# Designing a minibinder for FliT

The target is protein FliT from Aneurinibacillus: MYGEKKQNGLKKVLVLTQQLISALQEERYEEIDDLMIKRQQTMDVITQLDTGIDSYLFEQERKRLLPLLENIWECDRKFMDLAQMRKQEASSAIQKIQMSRKLNLSYQQAYSNQDGYYIDQTIGSRKR

The starting minibinder is: MSESDDEEDREELRKPVRQLRALLRAAGPPLRKPIRELLKKAKEADPEAVKDEADEIEEELDQ

Computed backbone of the complex, before any changes:
């Protein structure tokens, strides 16, 4: 029956979205690809169910399932906010690494310049 | 800060790149472009860490 199959599909989308939120919260990135594939497959099944359905029945079931749809939309928003937070953390890590590399190169250039020029003069004059 | 933190930061470019690659597959349309832009920036910092993922992204953008 269309309504039952659609409801079961939407419940699966909700559960998979909640699992995606949990995976991001726990930084379990290895789980994300499989969860996204399963979620998209489930959404494709729902789309296929809708394709063959009378428009009156479609709208009737959409109204009945609206609370579930709203729950899914809220979870999607939470997932997007969390994904943006993890993206920003990665961006900050990249920026920090780039800064550290620039400072390290500048230090090595200054040390090599002073080592080849100043240490010869300093060590020879001071100790000997 | 310690010398261990500095070395870990330098080697951790691969870590945020792996995170962004996973997020690229998981994030919906609103985040794909910002994440691709970040992967391009990481490629400038260390091309070896992002090369395989950046090539796939560029192929998708060309279509």
């Amino acid at each position: 029956m269309y309504g039952e199959k659609k409801q079961n599909g939407l419940k699966k989308v909700l559960v998979l979205t909640q699992q995606l939120i949990s995976a991001l919260q726990e930084e379990r990135y290895e789980e994300i690809d499989d969860l996204m594939i399963k979620r998209q497959q489930t959404m494709d099944v729902i789309t296929q169910l809708d394709t063959g359905i009378d428009s009156y029945l479609f709208e009737q079931e959409r109204k009945r399932l609206l609370p579930l749809l709203e729950n899914i939309w809220e979870c999607d928003r939470k997932f997007m906010d969390l994904a943006q937070m993890r993206k920003q953390e990665a961006s900050s890590a990249i920026q920090k690494i780039q800064m550290s590399r620039k400072l390290n190169l500048s230090y090595q250039q200054a040390y090599s310049n002073q080592d080849g020029y100043y240490i010869d003069q300093t060590i020879g004059s001071r100790k000997r | 800060m310690s010398e261990s933190d500095d070395e870990e930061d330098r080697e951790e470019l691969r870590k945020p790149v792996r995170q962004l690659r996973a997020l690229l597959r998981a994030a919906g349309p609103p985040l794909r472009k910002p994440i691709r832009e970040l992967l391009k920036k990481a490629k400038e910092a260390d091309p070896e860490a992002v090369k395989d993922e950046a090539d796939e992204i560029e192929e998708e953008l060309d279509q």

All structures and binding effects described here are computed by a model, not measured.

## Helix 1 and its neighbors

What happens when R25->E reverses a charge on the binder's first helix? The predicted effect is negative, so the starting design remains the current lead. There, R25 lies against target D33 and forms a salt bridge with it. The mutant cannot be placed reliably on the target, but a glutamate would presumably turn that attraction into repulsion.

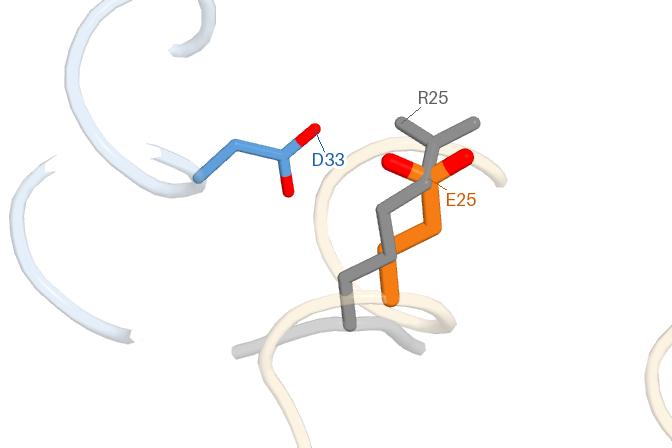
R25->E is shown beside target D33, with the old side chain in gray, the new one in orange and the target in blue. Each close-up shows one of several predicted models, with close polar atoms joined by dashes; the text goes by what most predictions agree on, which may be fewer bonds.

How does L20->D, near the middle of the same helix, fare? The calculation strongly disfavors it. Binder L20 rests against target K87 and A90, whose hydrocarbon stem and methyl group suit a leucine. No dependable complex emerges with aspartate, probably because partly burying a charge costs more than the nearby lysine can repay.

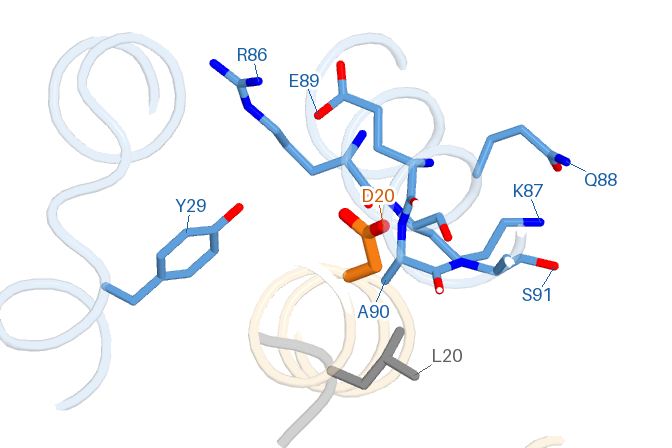
L20->D is laid onto the earlier design's pose, among target residues including Y29, K87 and A90.

Suppose Q19->V on helix 1 comes with P30->L, A42->F and A45->L on helix 2: what then? This mutant is predicted to be very damaging. In the current lead, binder Q19 meets target Y29, P30 has no lasting partner, and A42 meets target I94. Binder A45 touches target Q98, and its backbone hydrogen-bonds to target R101. The larger side chains may crowd the interface, but the new binding mode is uncertain and no substitution can be singled out.

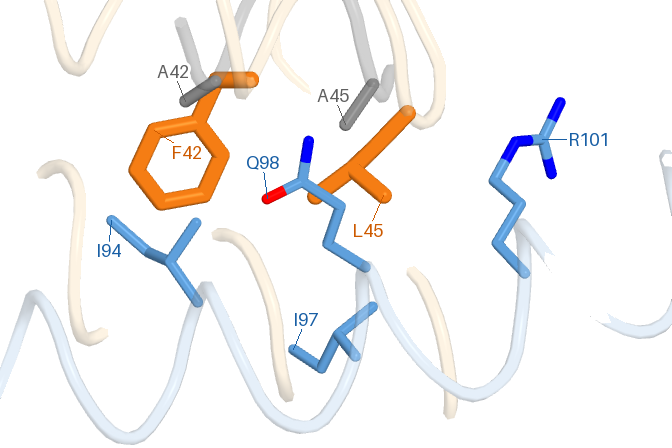
A45->L and A42->F appear with target I94, I97, Q98 and R101.

What about E12->V and Q19->W on helix 1, L31->N on helix 2 and D46->Y in the following loop? Together they are expected to hurt. Binder E12 and Q19 originally touch target I97 and Y29, respectively, while L31 sits against target M80, A83 and Q84, and D46 pairs with target R101. The mutant's placement is unresolved. Making position 31 polar and removing the loop's charge are both plausible costs.

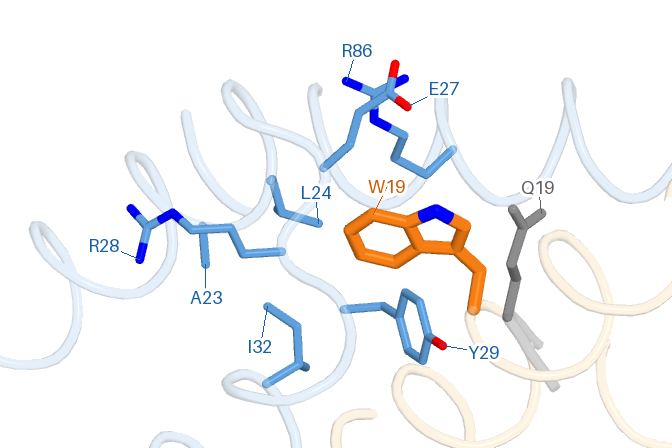
Q19->W is drawn with target residues including E27, Y29 and R86.

How does a nonpolar side chain do at binder position 25, as in R25->L? It is disfavored by the calculation. Leucine cannot reproduce the arginine's salt bridge to target D33, and the model finds no convincing arrangement for the pair of proteins. Since a neutral residue and an acidic one both fall short, the missing positive charge seems to matter in itself.

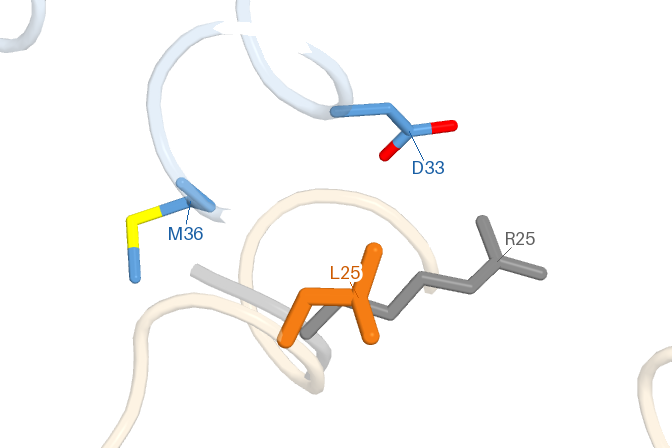
R25->L is shown near target D33 and M36.

What follows from D9->Y and L20->F on helix 1, L38->R on helix 2 and D46->V in the loop? The predicted effect is negative. Binder D9 only grazes target I97, but L20 lies against target K87 and A90, L38 against target K87 and S91, and D46 pairs with target R101. An arginine beside a lysine, or the lost salt bridge, could be responsible, though there is no trustworthy structure to decide between them.

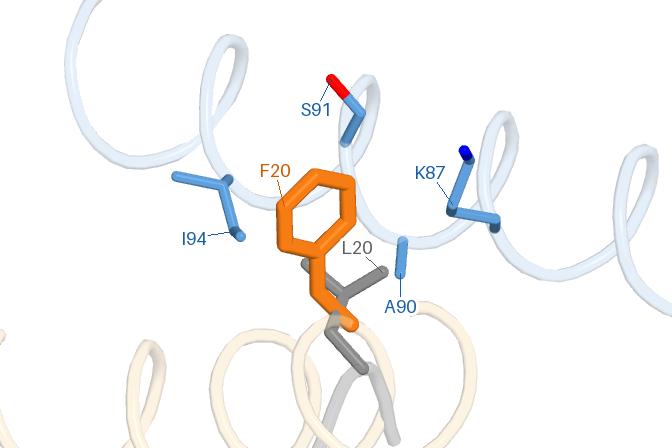
L20->F appears with target K87, A90, S91 and I94.

And if E12->S and A26->G on helix 1 join P30->I on helix 2 and D46->E in the loop? The combination is predicted to be damaging. The first two shorten side chains that touch target I97 and M36, respectively, and glycine also tends to loosen a helix. Binder P30 has no regular contact to lose, and position 46 keeps its charge. With the mutant's docking in doubt, the cause stays open.

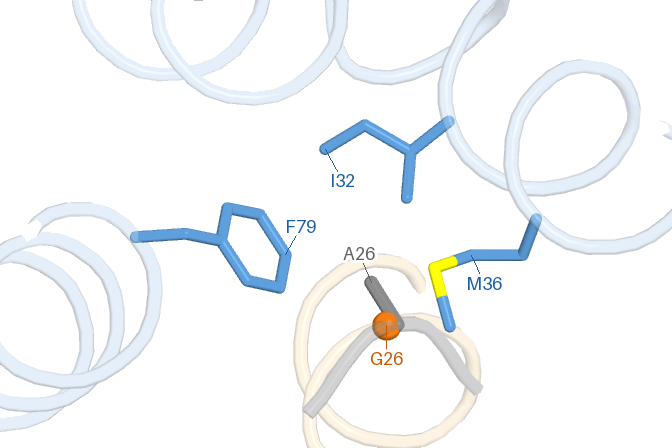
A26->G is shown with target I32, M36 and F79.

Does D9->A, early in helix 1, make a difference? It is predicted to be tolerated, with essentially no change, and is not carried forward. The aspartate brushes target I97, and the alanine brushes target R101 instead. This peripheral side chain apparently contributes little in the starting design.

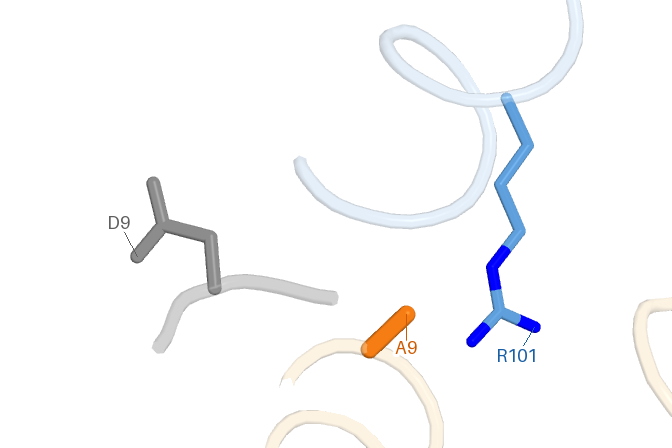
D9->A is shown near target R101, with the old binder laid onto the new pose.

What does Q19->A do on its own in helix 1? The calculation favors it, and this mutant becomes the current lead. Alanine keeps the contact that glutamine makes with target Y29. Elsewhere, binder K15 gains a salt bridge to target E27, while binder L23 loses touch with target Y29. A likely reading is that a small, helix-friendly residue can meet the tyrosine ring without the cost of confining a flexible polar side chain.

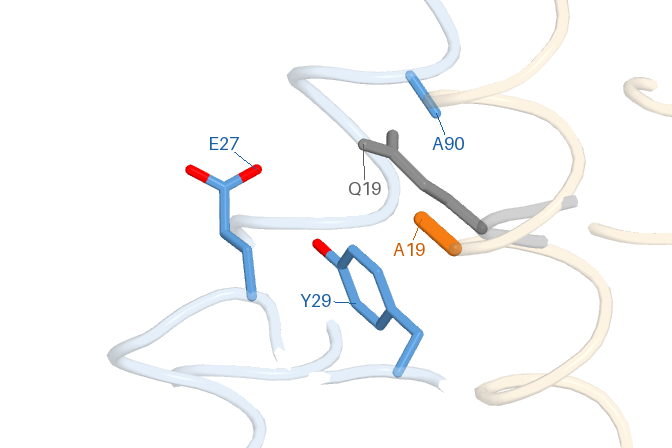
Q19->A appears with target E27, Y29 and A90.

## The surface around target K87

With binder A19 in place, how do A27->S on helix 1, L38->E and A42->E on helix 2, and E60->F on helix 3 fare? They are expected to hurt badly. Binder A27 only skims target M80 and A83, and E60 has no consistent partner. Binder L38, however, covers target K87 and S91, and A42 touches target I94. The mutant has no reliable fit, and putting charges at those nonpolar contacts is a reasonable suspect.

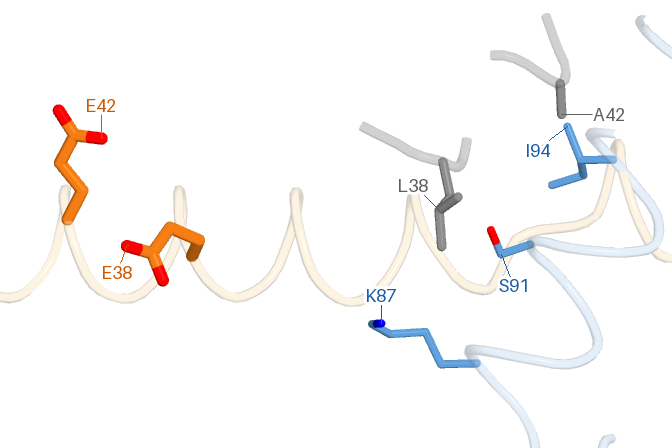
L38->E and A42->E are laid onto the earlier design's pose beside target K87, S91 and I94.

What if the only substitution is L38->T, midway along helix 2? The predicted effect is strongly negative. Threonine still touches target S91 but no longer lies against target K87. Binder L31 also loses its contact with that lysine, and a new one between binder D9 and target R101 does not compensate. The site appears to need leucine's nonpolar reach, and threonine's weaker preference for helices may add to the cost.

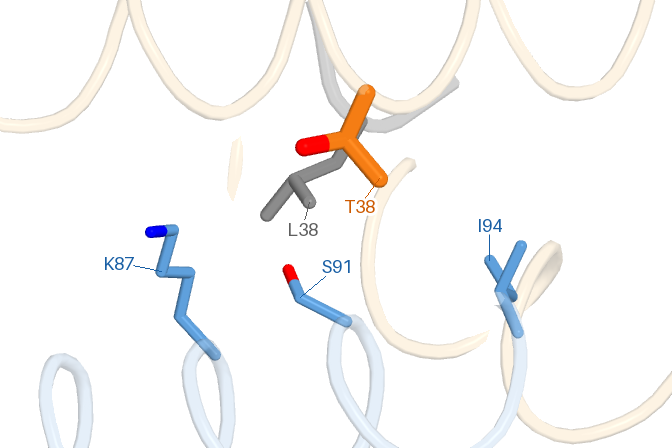
L38->T is shown with target K87, S91 and I94.

Where do L13->M and A19->L on helix 1, I35->Q on helix 2 and D46->Y in the loop take the design? This mutant is heavily disfavored. In the current lead, binder L13, A19 and I35 touch target I97, Y29 and K87, respectively, and binder D46 forms a salt bridge with target R101. Tyrosine cannot keep that bridge, and glutamine makes a greasy position polar. Either could matter, but the new contacts cannot be read with any certainty.

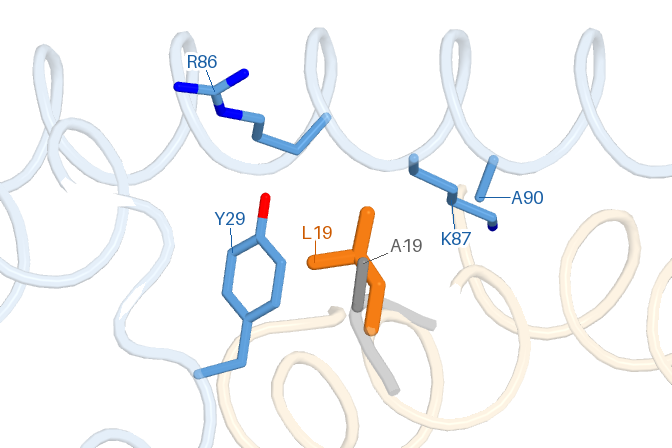
A19->L appears among target Y29, R86, K87 and A90.

How about L23->W and R25->F on helix 1 with L38->H and A45->T on helix 2? The set is predicted to be severely damaging. Binder L23 nestles among target L24, A83, R86 and K87, where tryptophan may be too large. The mutant also gives up the charge facing target D33 and the leucine over target K87 and S91, and alters the residue whose backbone bonds to target R101. It settles into no clear pose, so these effects cannot be separated.

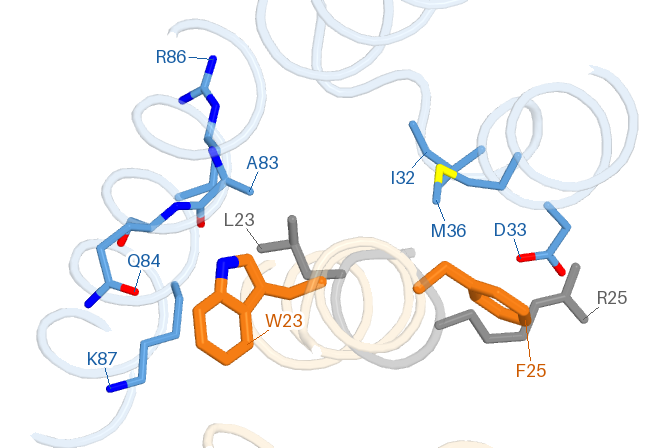
L23->W and R25->F are drawn with target residues including D33, A83, R86 and K87.

Is L23->M alone on helix 1 any different? It too is expected to hurt, though less severely. Methionine keeps the contacts with target A83, R86 and K87 but loses the one with target L24. Both side chains are hydrophobic, so shape probably counts here: branched leucine seems to fill the hollow better than a flexible, unbranched chain.

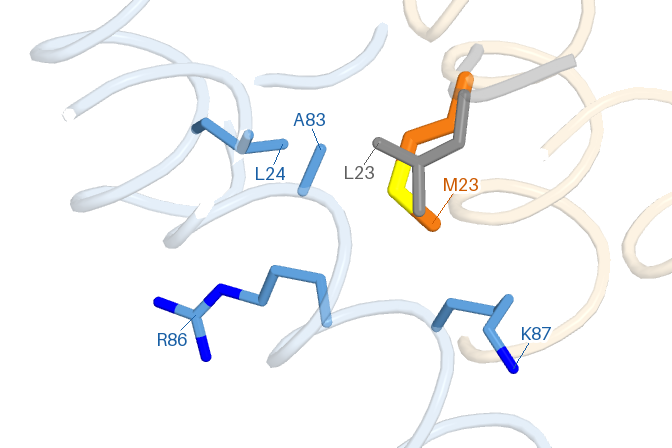
L23->M is shown with target L24, A83, R86 and K87.

## The charged rim

What comes of shortening an acid on helix 1 with E12->D? The predicted effect is neutral, and the current lead stays. Glutamate leans on target I97, whereas aspartate hardly reaches it. That contact seems to be worth little, perhaps because binder L13 also covers this isoleucine.

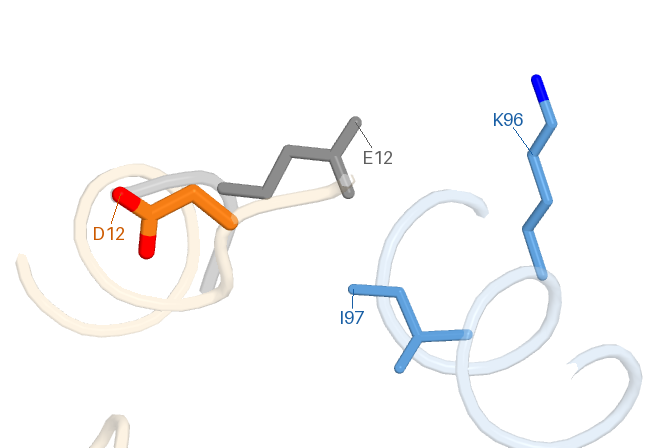
E12->D appears near target K96 and I97.

How does R25->K, further along that helix, compare? It is predicted to be tolerated, with no real gain, so arginine stays. Lysine makes only glancing contact with target D33 in place of the arginine's salt bridge. Set beside the glutamate and leucine mutants, this suggests that a positive charge near the aspartate matters more than a precisely formed pair.

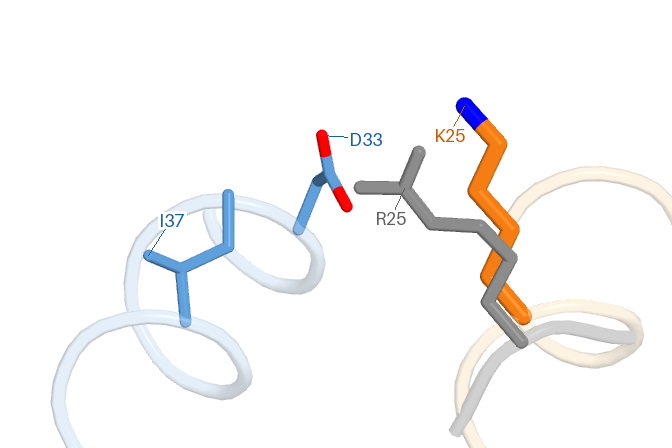
R25->K is shown with target D33 and I37.

And E44->D, near the end of helix 2? The calculation is indifferent to it, and it is not kept. Glutamate just grazes target Q98, and aspartate just grazes target R101. With the charge preserved and neither residue closely engaged, there is probably little to win or lose.

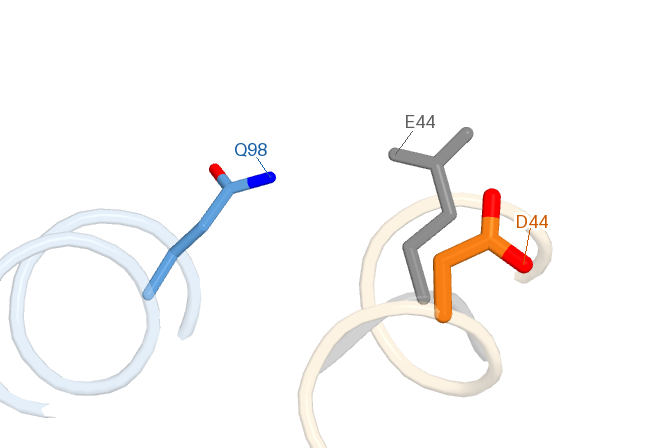
E44->D is drawn beside target Q98.

## Along the target helix from A83 to R101

What results from P16->I on helix 1, L31->F and A45->I on helix 2, and D46->E in the loop? This mutant is predicted to be highly advantageous, and it becomes the current lead. Binder I16 keeps proline's contacts with target A90 and A93 and adds target I94. Binder F31 spreads across target A83, Q84 and K87, where the previous lead's leucine meets only the lysine. Binder I45 retains the backbone hydrogen bond to target R101 and now also presses against target I97, Q98 and R101. Binder E46 preserves the salt bridge to that arginine.

Other contacts shift as well. Binder L23, A27 and L38 pick up target Y29, M80 and I94, respectively, while binder K15, L20 and L23 let go of target E27, K87 and L24. Fuller nonpolar coverage is a plausible source of the gain, and removing a proline may steady helix 1. Because the substitutions arrive together, none can claim the credit alone.

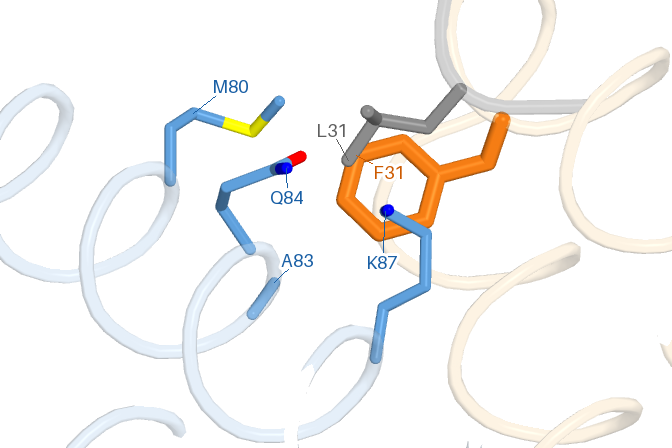
L31->F is shown with target M80, A83, Q84 and K87.

What does I16->A then do in helix 1? It is strongly disfavored by the calculation, and isoleucine stays. Alanine still touches target A90 and I94 but loses target A93. Binder D9 loses a salt bridge to target R101, and binder L23 and A27 part from target Y29 and M80. New contacts from binder E12, K15 and L20 to target A93, E27 and K87, respectively, do not make up the difference. Alanine is an excellent helix former, so side-chain bulk appears to matter here beyond the mere absence of proline.

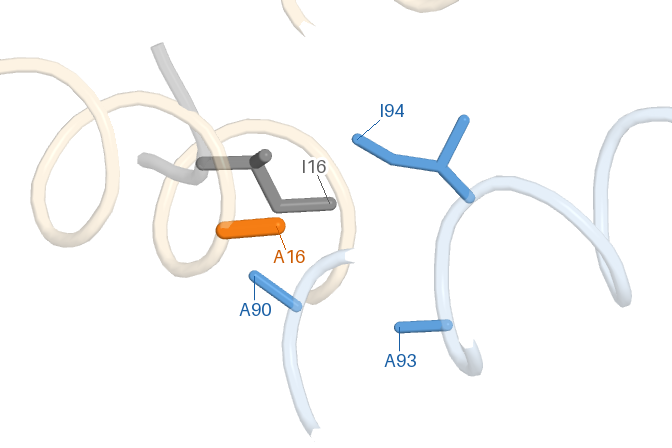
I16->A appears with target A90, A93 and I94.

## The whole interface

The best design overall carries P16->I, Q19->A, L31->F, A45->I and D46->E, and the calculation favors it over the start by a wide margin, with a confidently modelled interface.

Its sequence is: MSESDDEEDREELRKIVRALRALLRAAGPPFRKPIRELLKKAKEIEPEAVKDEADEIEEELDQ

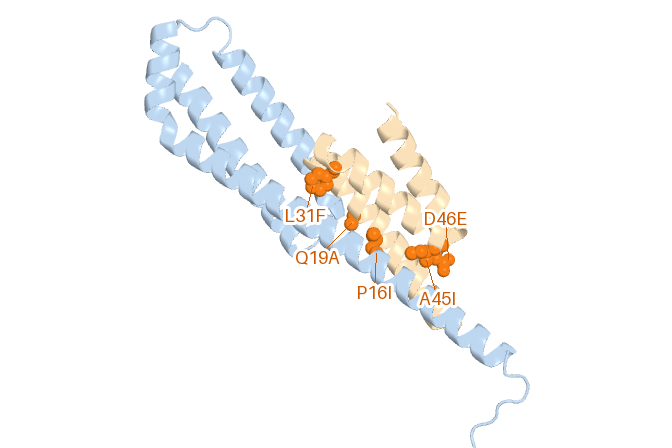
The final complex shows the target in pale blue and the binder in pale orange, with side chains that differ from the start as orange spheres.

The predictions favor a binder that lays the nonpolar faces of two helices along the target helix running from F79 to R101. The clearest support is for isoleucine at binder position 16, over target A90, A93 and I94; leucine at 23, among target Y29, A83, R86 and K87; and leucine at 38, beside target S91 and I94. Binder position 20 does better as leucine than as aspartate, and position 19, against target Y29, does better as alanine than as glutamine. Large hydrophobic residues at binder positions 31 and 45 are favored as part of a combination, with their separate contributions unknown.

At the edges, the predictions favor arginine or lysine at binder position 25, near target D33. Every lead also keeps an acid at binder position 46, facing target R101, although that position is never tested alone. Binder positions 9, 12 and 44 tolerate the modest substitutions tried. What the predictions discourage is shrinking binder position 16, placing an acid at 20, exchanging leucine for methionine at 23, removing the positive charge at 25, or putting a short polar side chain at 38.